Nanobody design against a Microbacterium HMA domain-containing protein

The target is a Microbacterium protein containing a heavy-metal-associated (HMA) domain. The site spans one face of a helix, the loop that follows it and the neighbouring strands.

Target sequence: MGARGAVGTRTRRIMTQDLADIQLLRIDGMTCSHCEHSVTEALVALPEIAAVTADAAAGTARIEAVGALDLDRIDAAVTEAGYRLVR

Starting nanobody (VHH): DVQLQESGGGSVQAGGSLTLSCTASGLTATGISSGWYRQAPGKERELIATIKRDGTAFYKDSVQGRFIITRDNTGDNTKSTVTLQMNRLKPEDTAVYYCNTLDIQRNKITWGQGTRVTVSS

Predicted complex (target, then binder):
């Protein structure tokens, strides 16, 4: 994974500290890896969301999106997929 | 394995246009969302445009109306090309531009190496 840590960096670095627009959602009901796929598909169907990494063991989903998240739309998508957004 | 190749960066004067391309192999069946990001000197990386497998696109306000993201899945479900047409470029658009794509089967985001765009006044 290509990463950037600071201005003017010439070497490859992990980019985790450069990710300003990541939001972390807590989602109940994910018990396995196929649950991760379902949550990811439900969320990434939203046009403004570019990337989702769901982690069933942690009960979380990391979101990269254009602009502020609409938690009502996210809640609806997660609920329709069979899971629960913790608000 | 997913591999991304970015191209099209370079230098242009303000008001000009550039087209960036991001070619992914091994992704057509699993690449459900792709994005273009940019990182200007001294700033954090920002997501500026997204596109879904069905062609649905979404843009950050700062590029809306000037940038066009498109996707072409060439006849084979193992390759796709995501393109960012950048028009009416401004010096503020100077950045390294990155593409990524979401590999749903691995629940993993794959990134390109970046391509530099410089817009001079």
């Amino acid at each position: 994974m290509g990463a950037r840590g600071a201005v003017g960096t010439r070497t490859r670095r992990i980019m985790t500290q450069d990710l300003a627009d990541i939001q972390l959602l807590r989602i109940d009901g994910m018990t396995c890896s196929h649950c991760e796929h379902s949550v990811t598909e439900a969320l990434v169907a939203l046009p403004e969301i570019a990337a989702v990494t769901a982690d069933a063991a942690a009960g979380t989903a990391r979101i990269e999106a254009v602009g502020a998240l609409d938690l009502d739309r996210i809640d609806a998508a997660v609920t329709e997929a069979g899971y629960r957004l913790v608000r | 394995d997913v591999q991304l190749q970015e191209s099209g960066g370079g230098s242009v004067q303000a008001g000009g246009s550039l087209t960036l391309s991001c070619t992914a192999s091994g992704l057509t069946a699993t690449g459900i969302s792709s994005g273009w990001y940019r990182q200007a000197p001294g700033k954090e990386r920002e997501l500026i445009a997204t596109i879904k497998r069905d062609g649905t696109a979404f843009y950050k306000d700062s590029v809306q109306g000037r940038f066009i993201i498109t996707r072409d899945n060439t006849g084979d479900n193992t390759k796709s090309t995501v393109t960012l047409q950048m028009n009416r470029l401004k010096p503020e658009d100077t950045a390294v531009y990155y593409c990524n794509t979401l590999d749903i089967q691995r629940n993993k985001i794959t990134w390109g190496q970046g391509t530099r765009v410089t817009v001079s006044s």

All structures and effects on binding described here come from computation, not measurement. Residues are numbered sequentially along each chain, without an antibody numbering scheme.

The target's helix presents E36, H37, T40, E41 and V44. Its loop runs from L46 to I49 into a strand spanning A50 to T53, with E64, A65 and V66 alongside. Each step modifies the baseline, meaning the best design so far, and every substitution is in the binder.

Step 1 combines K52M in CDR2 with N100S in CDR3. K52 hydrogen-bonds to the backbone of target V44 and I49 and rests against P47, while N100 only grazes target A51 and E64. Predicted binding is greatly reduced, and no reliable pose emerges. Methionine cannot donate lysine's hydrogen bonds, which is a plausible cause, although the two substitutions are not separated.

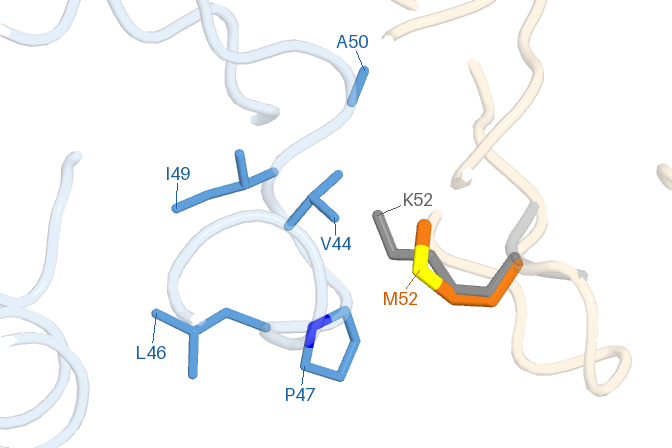
K52M beside target V44, P47 and I49, with the old side chain in gray, the new one in orange and target residues in blue. Only one of the repeated predictions is pictured each time, with dashes for its possible hydrogen bonds; the description keeps to bonds found in a majority of the models.

Step 2 makes S33N in CDR1, where the serine hydrogen-bonds to the backbone of target A50. Predicted affinity decreases sharply. The variant cannot be placed with confidence. Asparagine can also form hydrogen bonds, so the difficulty may lie in fitting its longer side chain into the interface as this baseline arranges it.

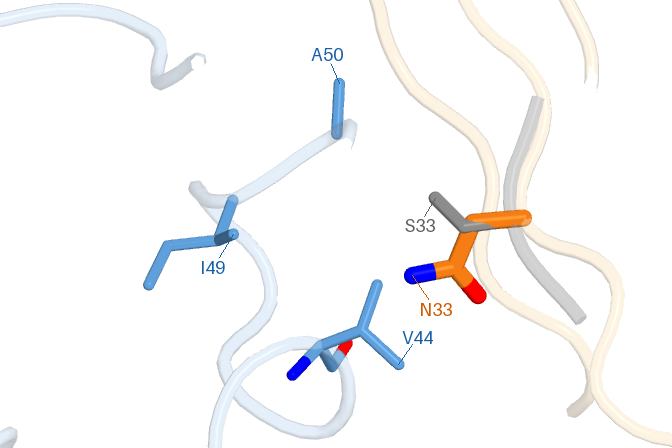
S33N with target V44, I49 and A50.

Step 3 tries T56R at a CDR2 position in marginal contact with target P47. Predicted binding is reduced, and the pose becomes uncertain. So faint an original contact does not explain the loss.

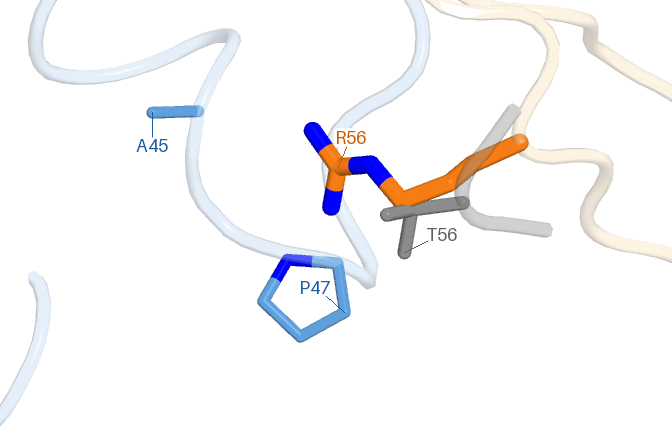
T56R near target A45 and P47.

Step 4 introduces I109K in CDR3, replacing an isoleucine that lies against target A51. Predicted affinity decreases, with no dependable model of the complex. A charged amine is probably a poor partner for the alanine's methyl group.

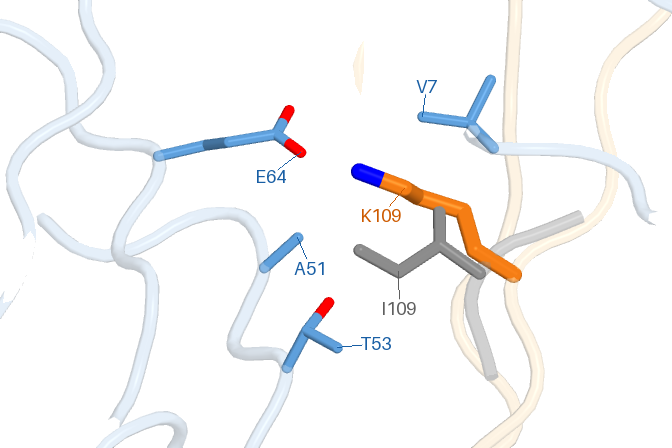
I109K with target A51, T53 and E64.

Step 5 returns to the serine that bonds to the target's A50 backbone, this time with S33D. The result is a large decrease in predicted affinity and an unresolved pose. Charged aspartate cannot donate a hydrogen bond, and it would likely be unwelcome near backbone carbonyls.

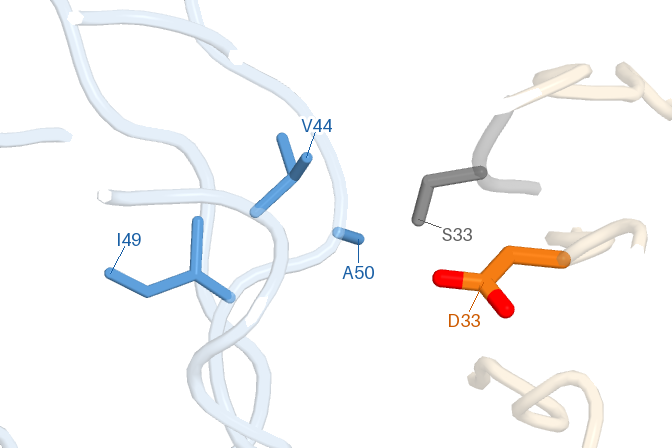
S33D beside target V44, I49 and A50.

Step 6, S33G, removes the side chain that reaches target A50 altogether. Predicted binding is strongly reduced, and the binder has no reliable placement. Losing the hydroxyl's hydrogen bond may be responsible, as may the extra flexibility glycine gives CDR1.

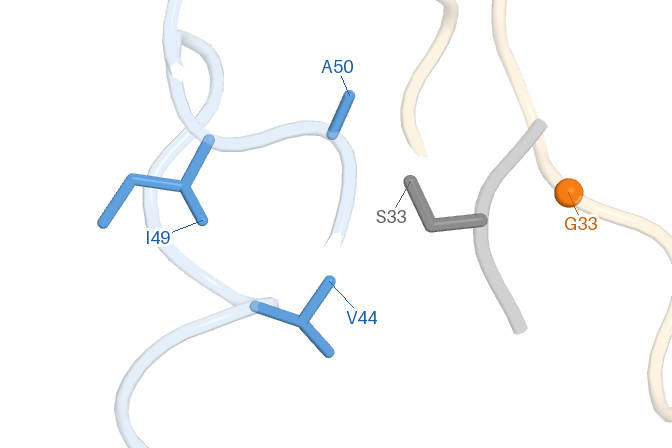
S33G with target V44, I49 and A50.

Step 7 makes T50I in CDR2. The threonine hydrogen-bonds to the backbone of target P47 and sits against A50. Predicted affinity decreases steeply, leaving no trustworthy pose. Isoleucine keeps the branched shape but exchanges the hydroxyl for a larger nonpolar group, which may crowd the target's loop and leave its backbone without a polar partner.

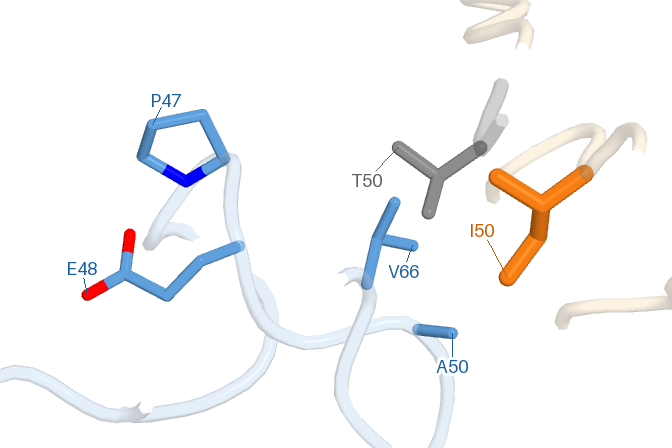
T50I among target P47, E48, A50 and V66.

Step 8 tests T56S, trimming a methyl group from the threonine that brushes target P47. Predicted binding is greatly reduced, and the complex is again uncertain. The contacts offer no explanation. Since arginine also fares poorly here, threonine may help shape the CDR2 turn.

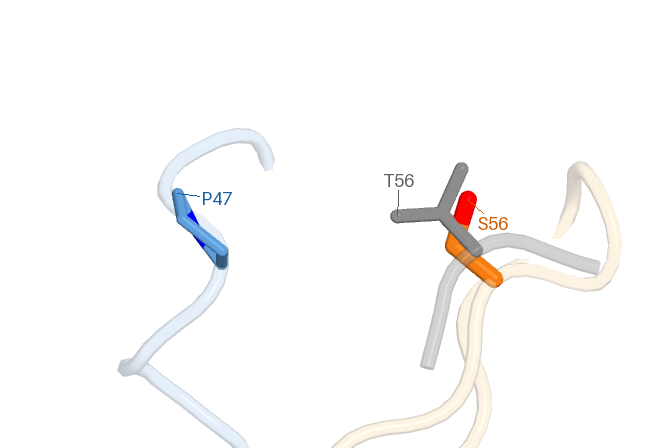
T56S next to target P47.

Step 9 pairs I32N with S33G in CDR1. I32 leans on target V44, and binder S33 bonds to the target's A50 backbone. Predicted affinity decreases by a wide margin, with no convincing pose. S33G causes a large loss by itself, so little can be concluded about I32N. The starting design remains the baseline.

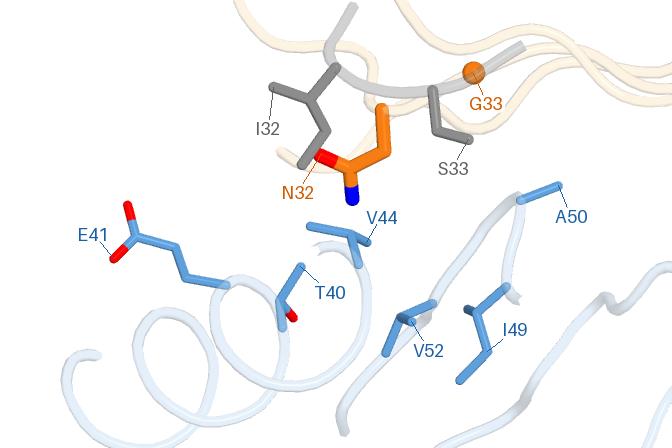
I32N and S33G with target T40, E41, V44 and A50.

Step 10 changes CDR3 with L102F and N107R. L102 touches target V44, while N107 hydrogen-bonds to target T40 and the backbone of A54. Predicted binding is improved, and both substitutions enter the baseline.

F102 now reaches target T40 and V44 on the helix and A51 and V52 on the strand. R107 exchanges the asparagine's hydrogen bonds for a salt bridge with target E36. Elsewhere, packing against target A50 passes from binder L47 and T50 to binder S33, T50 meets target V66, and framework K60 loses its salt bridge to target D21. The aromatic ring plausibly fills the space between helix and strand while arginine complements an acidic residue, but neither substitution can be credited alone.

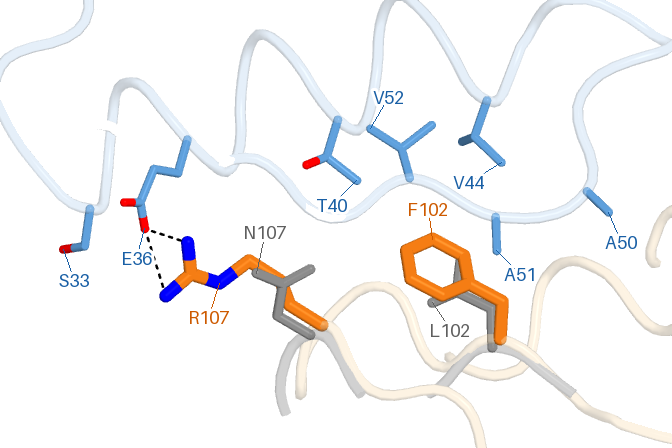
L102F and N107R with target E36, T40, V44, A51 and V52.

Step 11 reverses a charge with K52E. In this baseline, K52 hydrogen-bonds to the backbone of target V44, L46 and I49 and lies against P47. Predicted affinity decreases. The binder adopts a different pose, in which E52 contacts target C32 and hydrogen-bonds to the backbone and side chain of target S33. Like methionine, glutamate cannot donate hydrogen bonds to the carbonyls at the end of the helix, which suggests that lysine's amine helps hold the binder there.

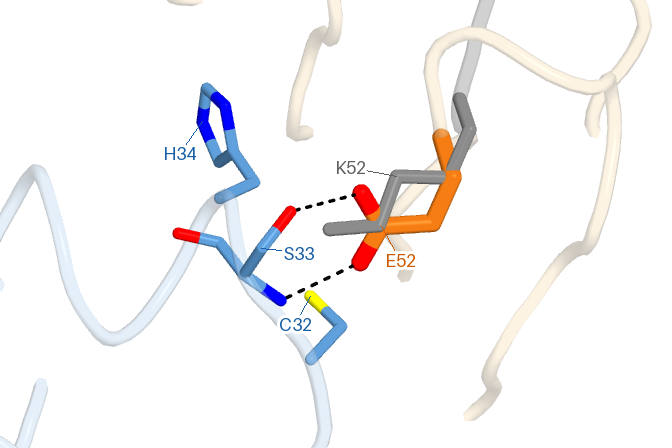
K52E with target C32, S33 and H34.

Step 12 makes F58V in CDR2, where the phenylalanine covers target P47, E48 and V66. Predicted affinity increases, and V58 is carried forward. Valine touches the same residues, while binder K52 shifts a backbone hydrogen bond from target V44 to P47 and its packing from P47 to V44. The smaller side chain may let CDR2 settle more comfortably on the loop, though the contacts alone do not establish this.

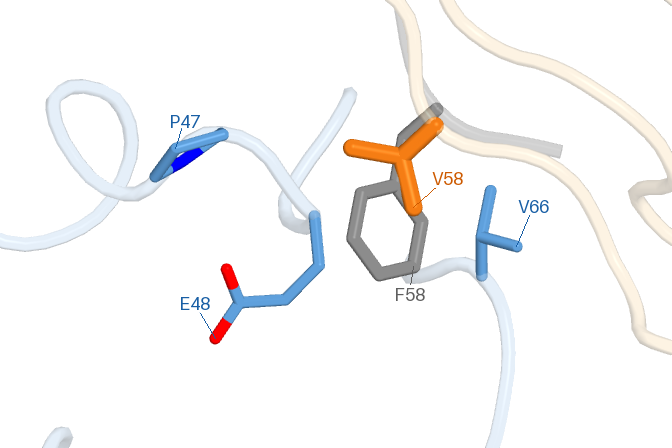
F58V against target P47, E48 and V66.

Step 13 combines Y59L in CDR2 with F102Y in CDR3. Y59 only skims target V66, whereas F102 contacts target T40, V44, A51 and V52. Predicted binding is reduced, so neither is kept. L59 stays peripheral, Y102 replaces packing against V52 with a hydrogen bond to its backbone, and the K52 shift of the previous step reverses. Burying a hydroxyl may cost more than the new bond returns, or Y59 may support the nanobody's own structure. The paired change cannot distinguish these possibilities.

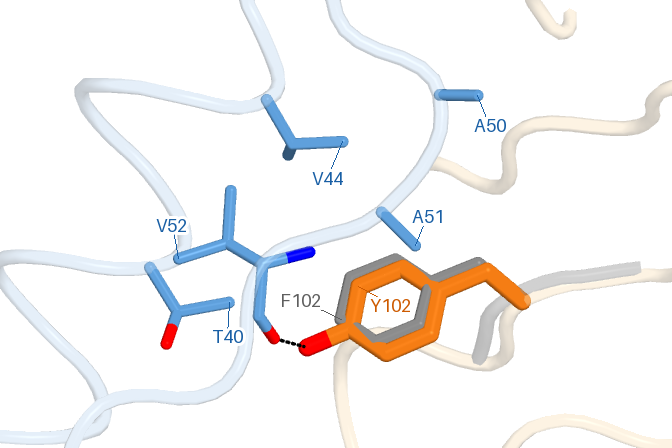
F102Y with target T40, V44, A51 and V52.

Step 14 shortens the isoleucine resting on target A51 with I109V. Predicted binding is essentially unchanged, and the baseline retains I109. Valine makes only glancing contact with target A51 and E64. Taken with I109K, this suggests that nonpolar character matters more here than close packing.

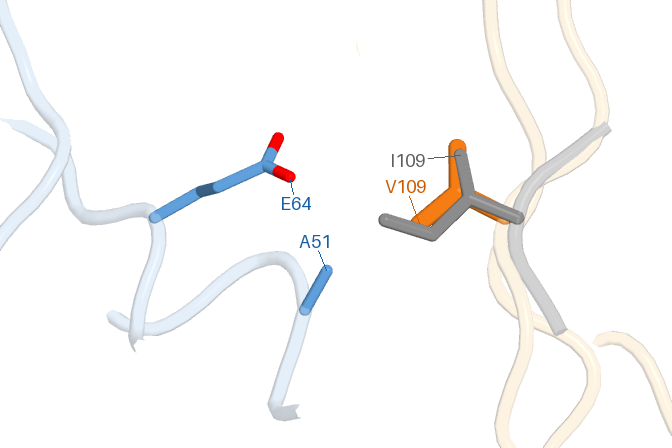
I109V near target A51 and E64.

Step 15 applies F102V to the ring that spans target T40, V44, A51 and V52. Predicted affinity decreases sharply, and no pose is well supported. Valine is probably too short to bridge helix and strand, so hydrophobicity without reach seems insufficient at this position.

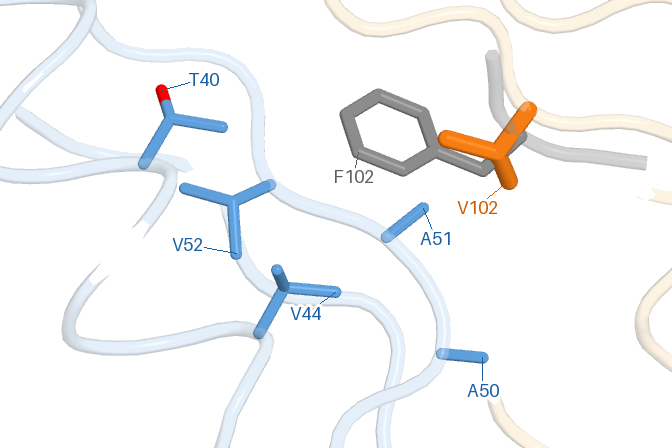
F102V with target T40, V44, A51 and V52.

Step 16 makes S33N on the baseline that now carries F58V, L102F and N107R. The serine both touches target A50 and hydrogen-bonds to its backbone. Predicted binding is improved, and the substitution is kept.

N33 preserves the backbone hydrogen bond. Around it, binder Y37 gains packing against target E64, binder T50 returns to target A50, and K52 again bonds to the backbone of target V44 instead of packing against that residue. Binder I32 and V58 lose their contacts with target V44 and E48, respectively. The same substitution causes a large predicted loss in step 2, so its effect depends on the intervening changes. They may seat the binder in a way that accommodates the longer amide, but which of them matters is unknown.

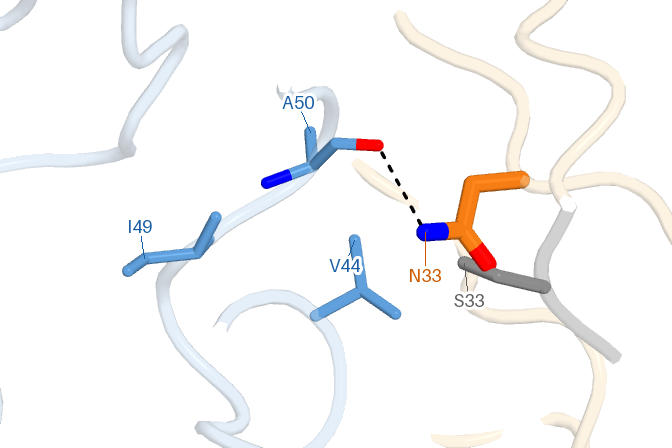
S33N beside target V44, I49 and A50.

The best design overall carries S33N, F58V, L102F and N107R. Its predicted binding is greatly improved over the start, and its interface is modelled with confidence.

Final sequence: DVQLQESGGGSVQAGGSLTLSCTASGLTATGINSGWYRQAPGKERELIATIKRDGTAVYKDSVQGRFIITRDNTGDNTKSTVTLQMNRLKPEDTAVYYCNTFDIQRRKITWGQGTRVTVSS

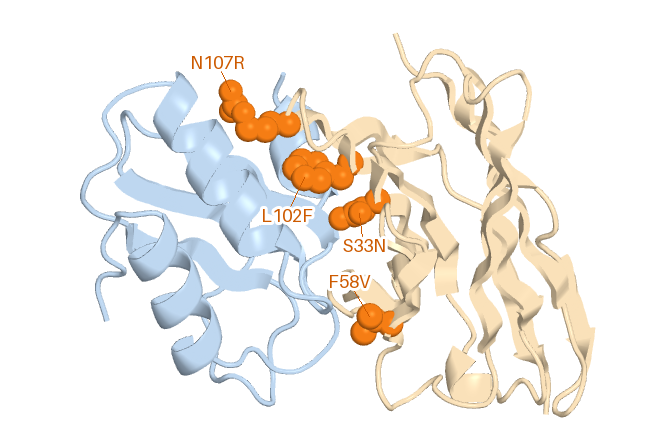
The final complex, with the target in pale blue, the binder in pale orange and side chains that differ from the start as orange spheres.

The predictions favor a binder that offers hydrogen-bond donors to this target's exposed backbone. K52 engages target V44, L46, P47 and I49, and N33 engages A50, although serine is preferred at position 33 in the starting background. They also favor nonpolar side chains sized to their surroundings: phenylalanine at 102 between target T40, A51 and V52, a compact valine at 58 against target P47 and V66, and isoleucine or valine at 109 near target A51. Positive charges appear to suit the acidic helix, with R107 pairing with target E36 and R53 with target E41, though R107 is tested only alongside F102 and R53 is never varied. Binder Y37 on target E64, L47 on target A65 and V66, and I104 on target V44 complete the modelled interface and are also untested.

The predictions disfavor glutamate at binder position 52, aspartate or glycine at 33, isoleucine at 50, valine at 102 and lysine at 109. They also favor keeping T56, despite its slight contact. The pairs K52M with N100S and Y59L with F102Y are unfavorable, with the individual contributions unresolved. As S33N shows, a substitution disfavored on one baseline can be worth another try once the surrounding interface has changed.